# Reshaping a nanobody against an EthD domain

The target is an EthD domain-containing protein from leotiomyceta.

Target sequence: MPSYVTVVYPQGAKFNKDYYKSTHMPLVEAKWKQYGLKSWKVLYLPDDAPYTVEAILEFDNIGEFQTAASSPEAKEVLGDIENFSDKQPVIIAGDVAYSG

Starting nanobody, numbered sequentially along the chain: QVQLQESGGGLVQAGGSLRLSCAASGRTFSIIIMGWFRQAPGKEREFVAAVLVGDGRTYNADSVKGRFTISRDNAKNTVSLQMNSLKPEDTAVYYCAAGLFVTRRGDLYQYWGQGTQVTVSS

Co-folded model of the target and the binder:
Amino acid sequence: MPSYVTVVYPQGAKFNKDYYKSTHMPLVEAKWKQYGLKSWKVLYLPDDAPYTVEAILEFDNIGEFQTAASSPEAKEVLGDIENFSDKQPVIIAGDVAYSG
Amino acid sequence: QVQLQESGGGLVQAGGSLRLSCAASGRTFSIIIMGWFRQAPGKEREFVAAVLVGDGRTYNADSVKGRFTISRDNAKNTVSLQMNSLKPEDTAVYYCAAGLFVTRRGDLYQYWGQGTQVTVSS
Repeated sequence: MPSYVTVVYPQGAKFNKDYYKSTHMPLVEAKWKQYGLKSWKVLYLPDDAPYTVEAILEFDNIGEFQTAASSPEAKEVLGDIENFSDKQPVIIAGDVAYSG
Repeated sequence: QVQLQESGGGLVQAGGSLRLSCAASGRTFSIIIMGWFRQAPGKEREFVAAVLVGDGRTYNADSVKGRFTISRDNAKNTVSLQMNSLKPEDTAVYYCAAGLFVTRRGDLYQYWGQGTQVTVSS
């Protein structure tokens, strides 16, 4: 069963969208593909939402994300956040329970 | 790359209060959640409370709801646990922990302090 990781950055963050697209997300893919990152999508959220940017990452299972998050490469991925956002995200993850 | 140091433990009478602090140093911007766990002798480590760095939301274990309050000082990367109405069953080593995503599972937290003893006498 696939797992999804939701990464949301608070509304009001000083967020560099160009860096996120051109640099951060390619870094995430390069560093976490070895741990089963299958795909990702980025959403720009409406101004009245509590978050401004959302990334959705697909892994084969929650264990693969847990491994990626515990890896030496996670330091690089999460350490890059300060280069595009002045606020840390909320990161939540779960296995798909059912789908339609 | 992240070091956690607890302080504030000690001996306190039942019904009393104690405030634990945890200072984080190193690459702290990578931390997504900070929390407190505790372990009494002969028991498994259990979740006490956590705060989400990104939005400040807090969570408490049911056993401490209404008595313990977790807070975070963003400027100093310090997390505190205010413990009120202490009971003998709160006696434990309290550990500060930091993680890279939201969870209550201790085995998924990446960084741990060395622990501070809290002893509640009757």

All structures and binding changes here are computed predictions, with no measurement to confirm them.

## The CDR3 loop

What is the net effect of the nanobody swap Leu108Ile on binding?

Prediction: a net loss. Either side chain rests against target Gln66, but binder Val102 loses its backbone hydrogen bond to target Ile91, and binder Gln110 its bond to target Ser70. Branching nearer the backbone may disturb CDR3 more than new contacts elsewhere can offset. The starting sequence remains the working design.

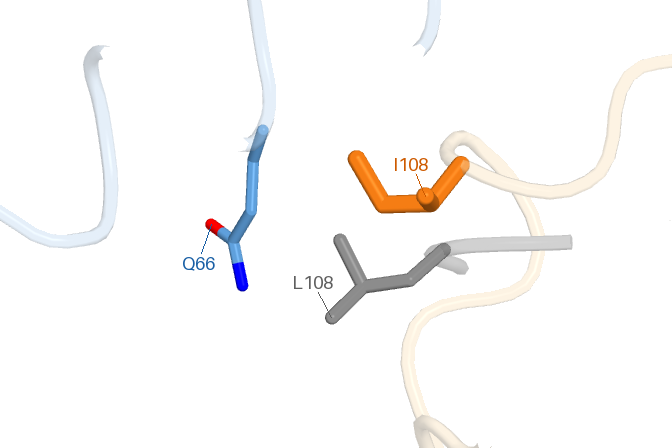
Leu108Ile beside target Gln66, with the old side chain gray, the new one orange and the target blue. Here and below, any dashes link polar atoms that lie close in one sampled model; only those that persist from model to model count as bonds in the text.

## CDR1 and CDR2

Does Phe29Ser + Gly54Arg strengthen or weaken the complex?

Prediction: it weakens it greatly. In the working design, CDR1's Phe29 lies across target Ile81, Glu82, Asp86, Lys87 and Gln88, while CDR2's Gly54 only grazes the target. The variant has no reliable modelled pose, and either the lost ring or the added bulk could be responsible.

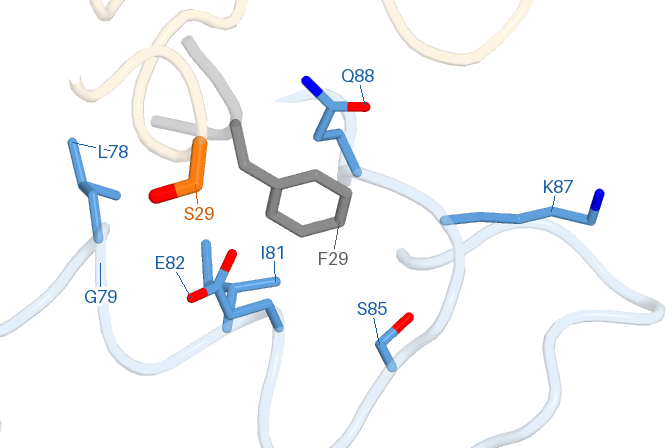
Phe29Ser, overlaid on the earlier pose, near target Ile81, Glu82, Lys87 and Gln88.

True or false: Phe29Arg makes the nanobody a weaker binder?

Prediction: true, much weaker. Of the ring's target partners, arginine keeps only Asp86. A positive charge might seem suited to the acidic residues here, but it apparently cannot replace a broad, flat surface.

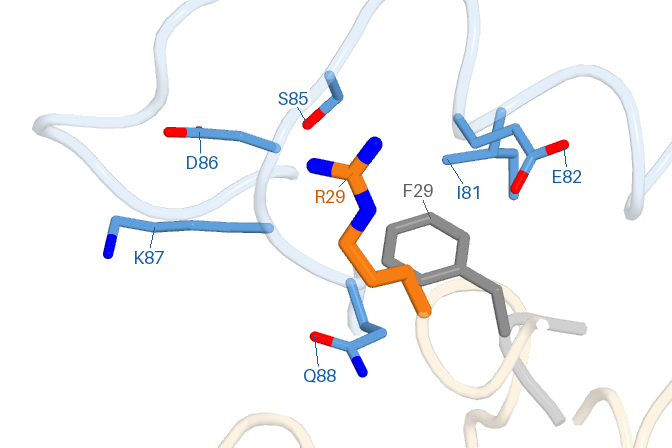
Phe29Arg near target Ile81, Glu82, Asp86 and Lys87.

Were the binder to carry Gly54Ser, how would it fare?

Prediction: likely worse than the working design. Serine presses against target Gln88 and the pose shifts, moving binder Phe29 from target Ile81, Glu82 and Lys87 toward Ala74, Lys75 and Leu78. Even a small side chain may crowd this CDR2 position.

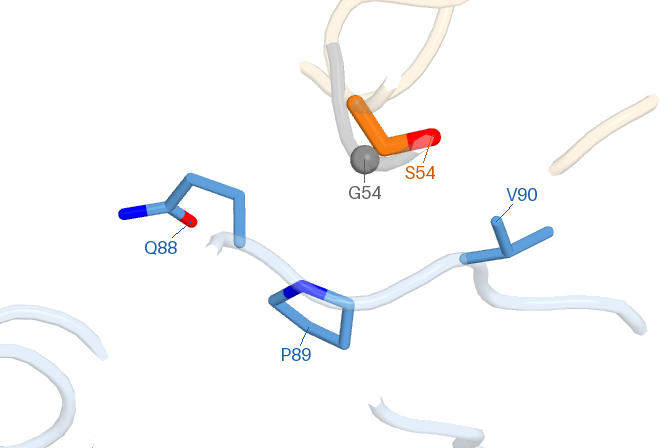
Gly54Ser beside target Gln88, Pro89 and Val90.

What does Ser30Asn + Ile31Ser do to binding?

Prediction: it impairs binding. In CDR1, Ser30 sat against target Leu78, which asparagine only brushes. Ser31 makes a backbone hydrogen bond to target Gln88, but binder Gln110 loses its bond to target Ser70. This variant alone cannot separate the two swaps.

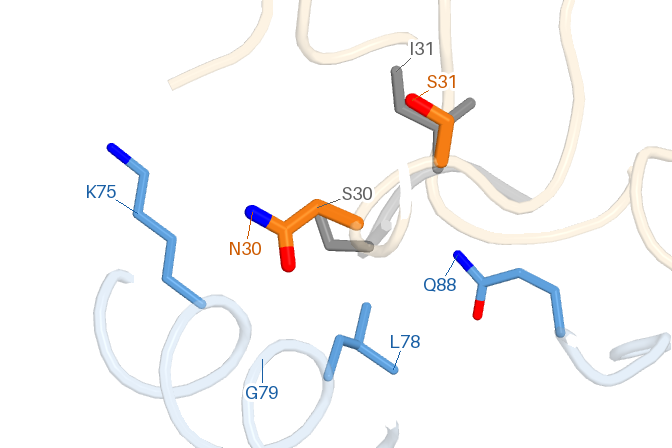
Ser30Asn + Ile31Ser near target Lys75, Leu78, Gly79 and Gln88.

## Side chains across the three loops

What is the net effect of Phe29Leu + Phe101Ile?

Prediction: a large loss in binding, with no dependable pose. CDR3's Phe101 normally nestles against target Phe65, Ala69 and Ile91, a nonpolar patch spanning helix and strand. Both replacements are hydrophobic, which suggests that size or shape also matters at one or both positions.

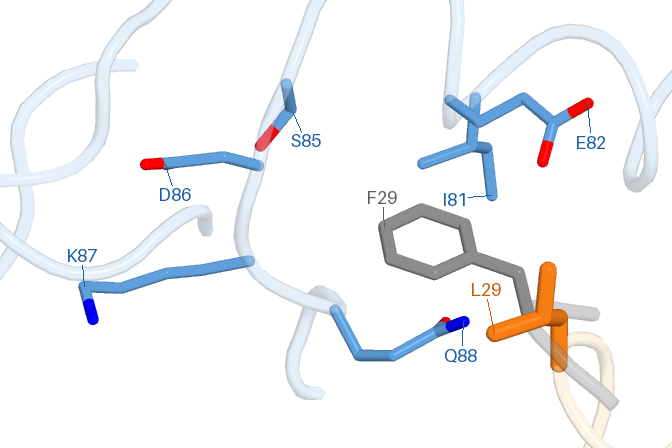
Phe29Leu near target Ile81, Glu82, Asp86, Lys87 and Gln88.

Does Phe101Leu alone strengthen or weaken the complex?

Prediction: it weakens it sharply. Leucine keeps target Phe65 and Ile91 and reaches Ile92 and Ala93, but leaves Ala69. The aromatic ring probably fills the space between helix and strand better.

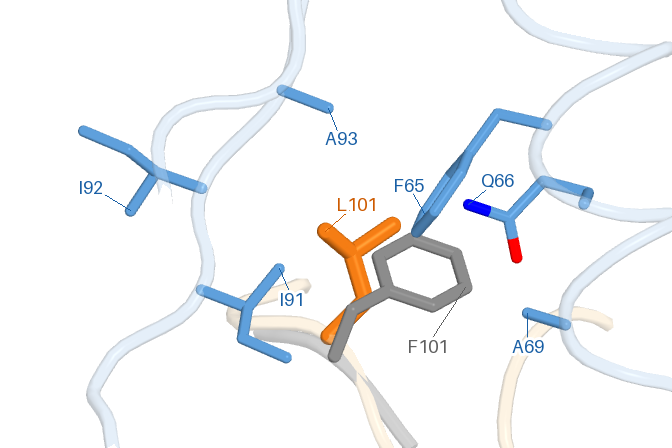
Phe101Leu among target Phe65, Ala69, Ile91, Ile92 and Ala93.

True or false: Val53Ser + Leu100Ala weakens binding?

Prediction: true, and by a wide margin. In the working design, CDR2's Val53 leans on target Gln88 and CDR3's Leu100 on target Leu78. Both swaps strip away nonpolar surface, a plausible cause, but with no trustworthy pose their shares are unknown.

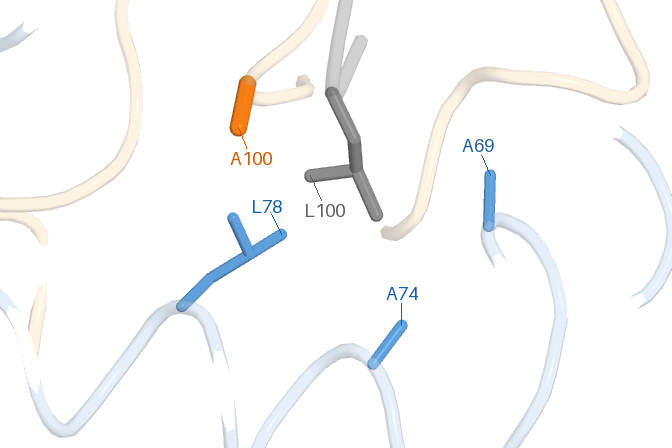
Leu100Ala facing target Ala69, Ala74 and Leu78.

How would the binder fare with Ile31Ser by itself?

Prediction: likely worse. Isoleucine hardly meets target Gln88, and with serine the backbone hydrogen bond appears again. However, binder Phe29 loses target Lys87, and binder Ser30 loses target Leu78. Ile31 may help shape CDR1 for its neighbours. No swap has been kept so far.

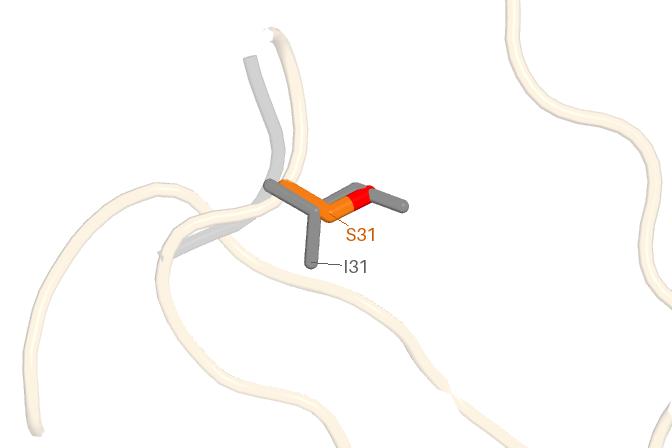
Ile31Ser, with no target residue close enough to be drawn.

## CDR3 and the target's Lys75 helix

What does Tyr111Glu do to binding?

Prediction: it enhances binding. Tyrosine only skims target Lys75, and glutamate makes no persistent target contact. Elsewhere, binder Ile32 and Leu52 settle against target Gln88 and Val90, respectively, while binder Ser30 leaves target Leu78. Attraction to the lysine may help, but the contacts give no clear explanation. Glu111 joins the working design.

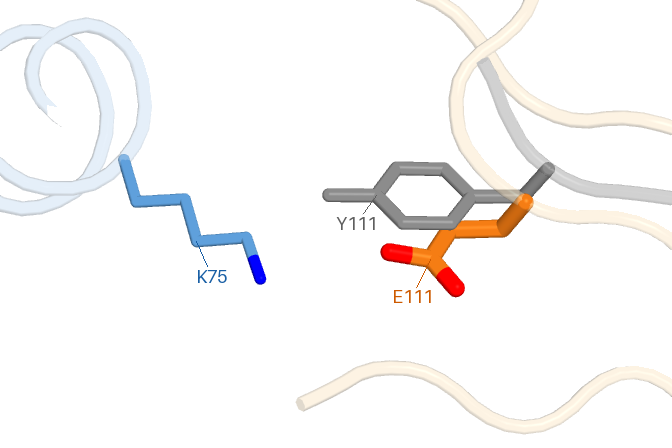
Tyr111Glu near target Lys75.

What is the net effect of adding Leu100Tyr?

Prediction: a net gain in binding. In the working design, leucine touches target Ala69 and Leu78. Tyrosine gives up Ala69 but lies along Ala74, Lys75 and Leu78, and its greater reach may cover this helix better. Tyr100 is carried forward with Glu111.

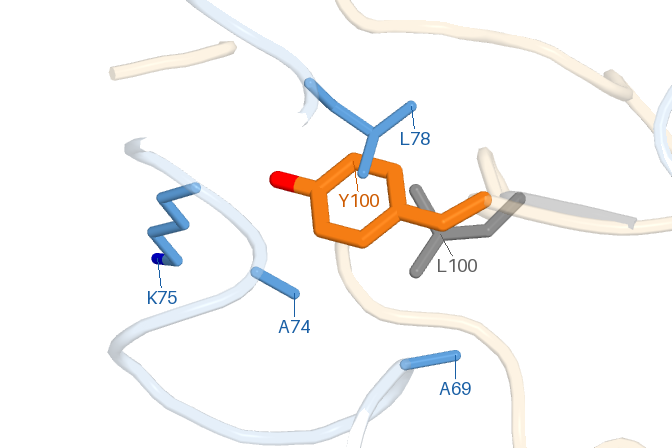
Leu100Tyr alongside target Ala69, Ala74, Lys75 and Leu78.

## Around the target's Val90 strand

Does Ile32Asn strengthen or weaken the complex?

Prediction: it weakens it. CDR1's Ile32 fits against target Leu78, Pro89 and Ile91. Asparagine hydrogen-bonds to the backbone of Pro89 and Ile91, but the pose shifts, pulling binder Phe29 off target Ile81, Glu82 and Asp86. The new bonds seem a poor trade for the nonpolar fit, so Ile32 stays.

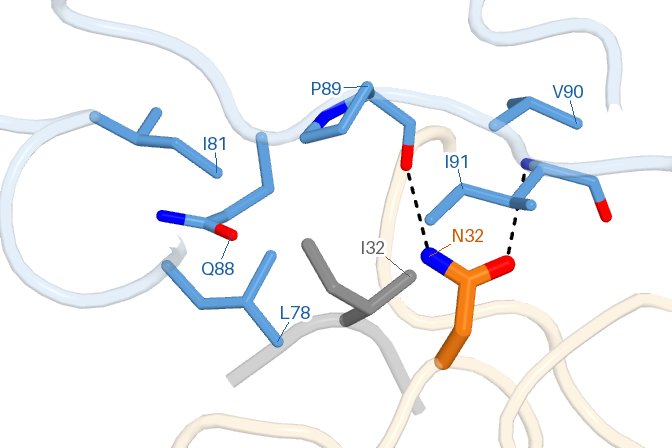
Ile32Asn among target Leu78, Pro89, Val90 and Ile91.

True or false: Asp55Met makes the nanobody a weaker binder?

Prediction: true, far weaker, and the pose becomes uncertain. CDR2's Asp55 hydrogen-bonds to target Tyr51 and rests on target Val90. Methionine is longer and a poor hydrogen-bond acceptor, so it probably cannot supply that anchor. Asp55 is retained.

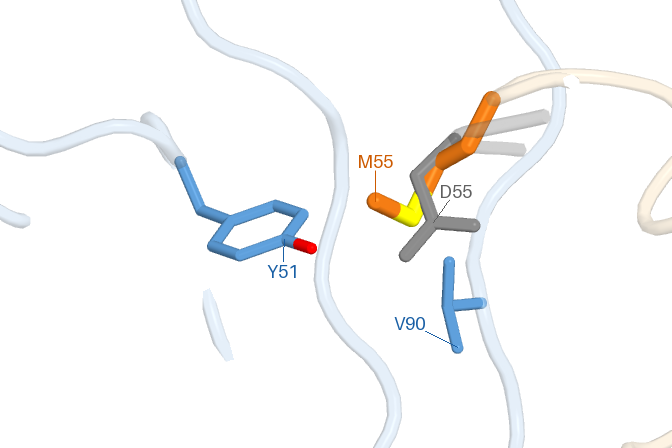
Asp55Met beside target Tyr51 and Val90.

## Loop contacts with helix and strand

Were the binder to carry Leu52Ala + Tyr100Arg, how would it fare?

Prediction: likely better than the working design. CDR2's Leu52 has only a glancing contact with target Val90, and alanine has no steady one. Arg100 keeps target Ala74 and Leu78, drops Lys75, and hydrogen-bonds to the backbone of Ala69 and Ser71.

Binder Gln110 regains its bond to target Ser70, although a salt bridge between binder Glu111 and target Lys75, seen in the Tyr100 design, disappears. Arginine's nonpolar stem and polar tip plausibly suit this site, but neither swap is tried alone. Both enter the working design.

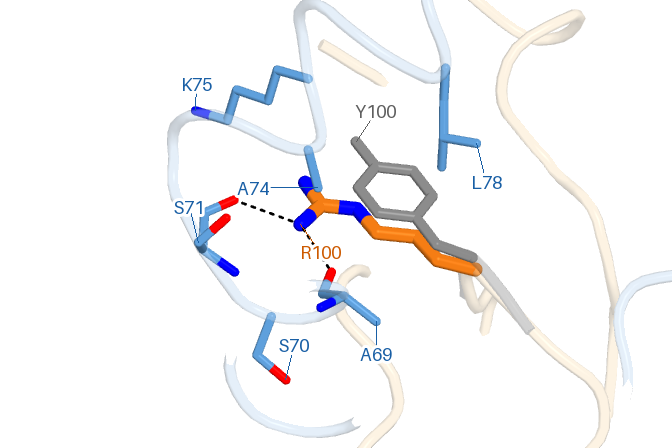
Tyr100Arg near target Ala69, Ser71, Ala74 and Leu78.

What does Phe29Asn do to binding?

Prediction: it impairs binding. The ring's broad contact from target Ile81 to Gln88 gives way to a backbone hydrogen bond with Gln88. Binder Ile31 also bonds to that residue, but these gains apparently do not repay the lost packing.

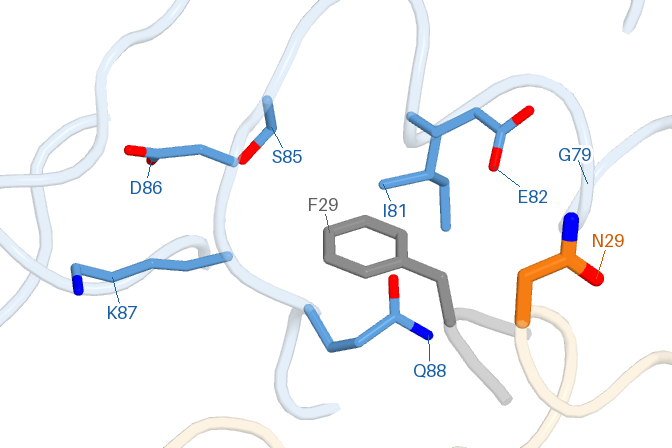
Phe29Asn near target Ile81, Glu82, Asp86 and Gln88.

What is the net effect of Phe101Asn?

Prediction: a large loss in binding, with no convincing pose. A small polar amide is probably a poor match for target Phe65, Ala69 and Ile91. As with leucine, the result suggests that this patch needs the ring.

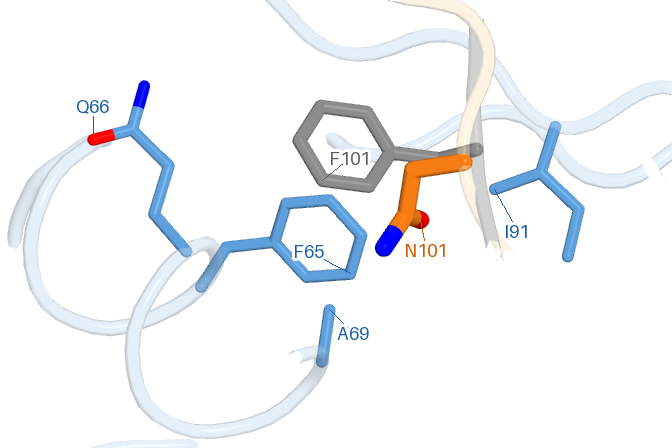
Phe101Asn, overlaid on the earlier pose, near target Phe65, Ala69 and Ile91.

## What this target wants from a binder

The best design carries Leu52Ala + Tyr100Arg + Tyr111Glu relative to the start. It is predicted to bind far better, and its interface is modelled with confidence.

Final sequence: QVQLQESGGGLVQAGGSLRLSCAASGRTFSIIIMGWFRQAPGKEREFVAAVAVGDGRTYNADSVKGRFTISRDNAKNTVSLQMNSLKPEDTAVYYCAAGRFVTRRGDLYQEWGQGTQVTVSS

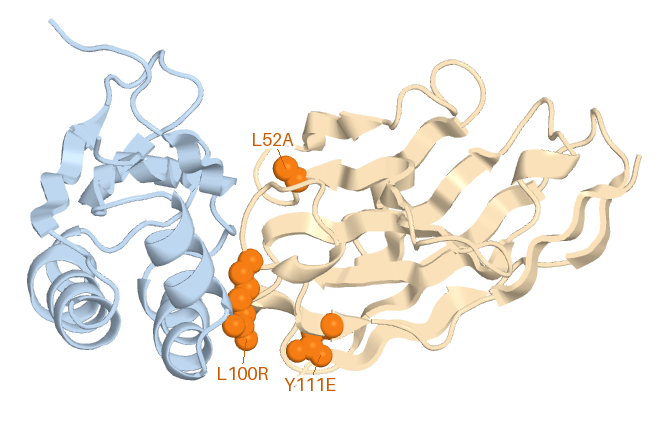
The final complex, with the target pale blue, the binder pale orange and the side chains that differ from the start as orange spheres.

The predictions favor keeping binder Phe29 across the target's Ile81 to Gln88 stretch and binder Phe101 against target Phe65, Ala69 and Ile91. Every variant replacing either ring does worse. Along the target strand, they favor nonpolar Ile32 on target Pro89 and Ile91, and Asp55 as a hydrogen-bond partner for target Tyr51. Binder Val53, Val102, Leu108 and Gln110 complete the modelled interface, with Val102 pairing backbone to backbone with target Ile91.

Binder position 100 appears to reward a long side chain reaching target Ala74 and Leu78: tyrosine, or arginine when accompanied by Ala52. Glutamate is favored over tyrosine at binder position 111, for less certain reasons.

The predictions argue against crowding binder Gly54, shrinking Ile31 to serine or exchanging Leu108 for isoleucine. They also discourage trading established packing for a new hydrogen bond, which fails to pay off at binder positions 29 and 32.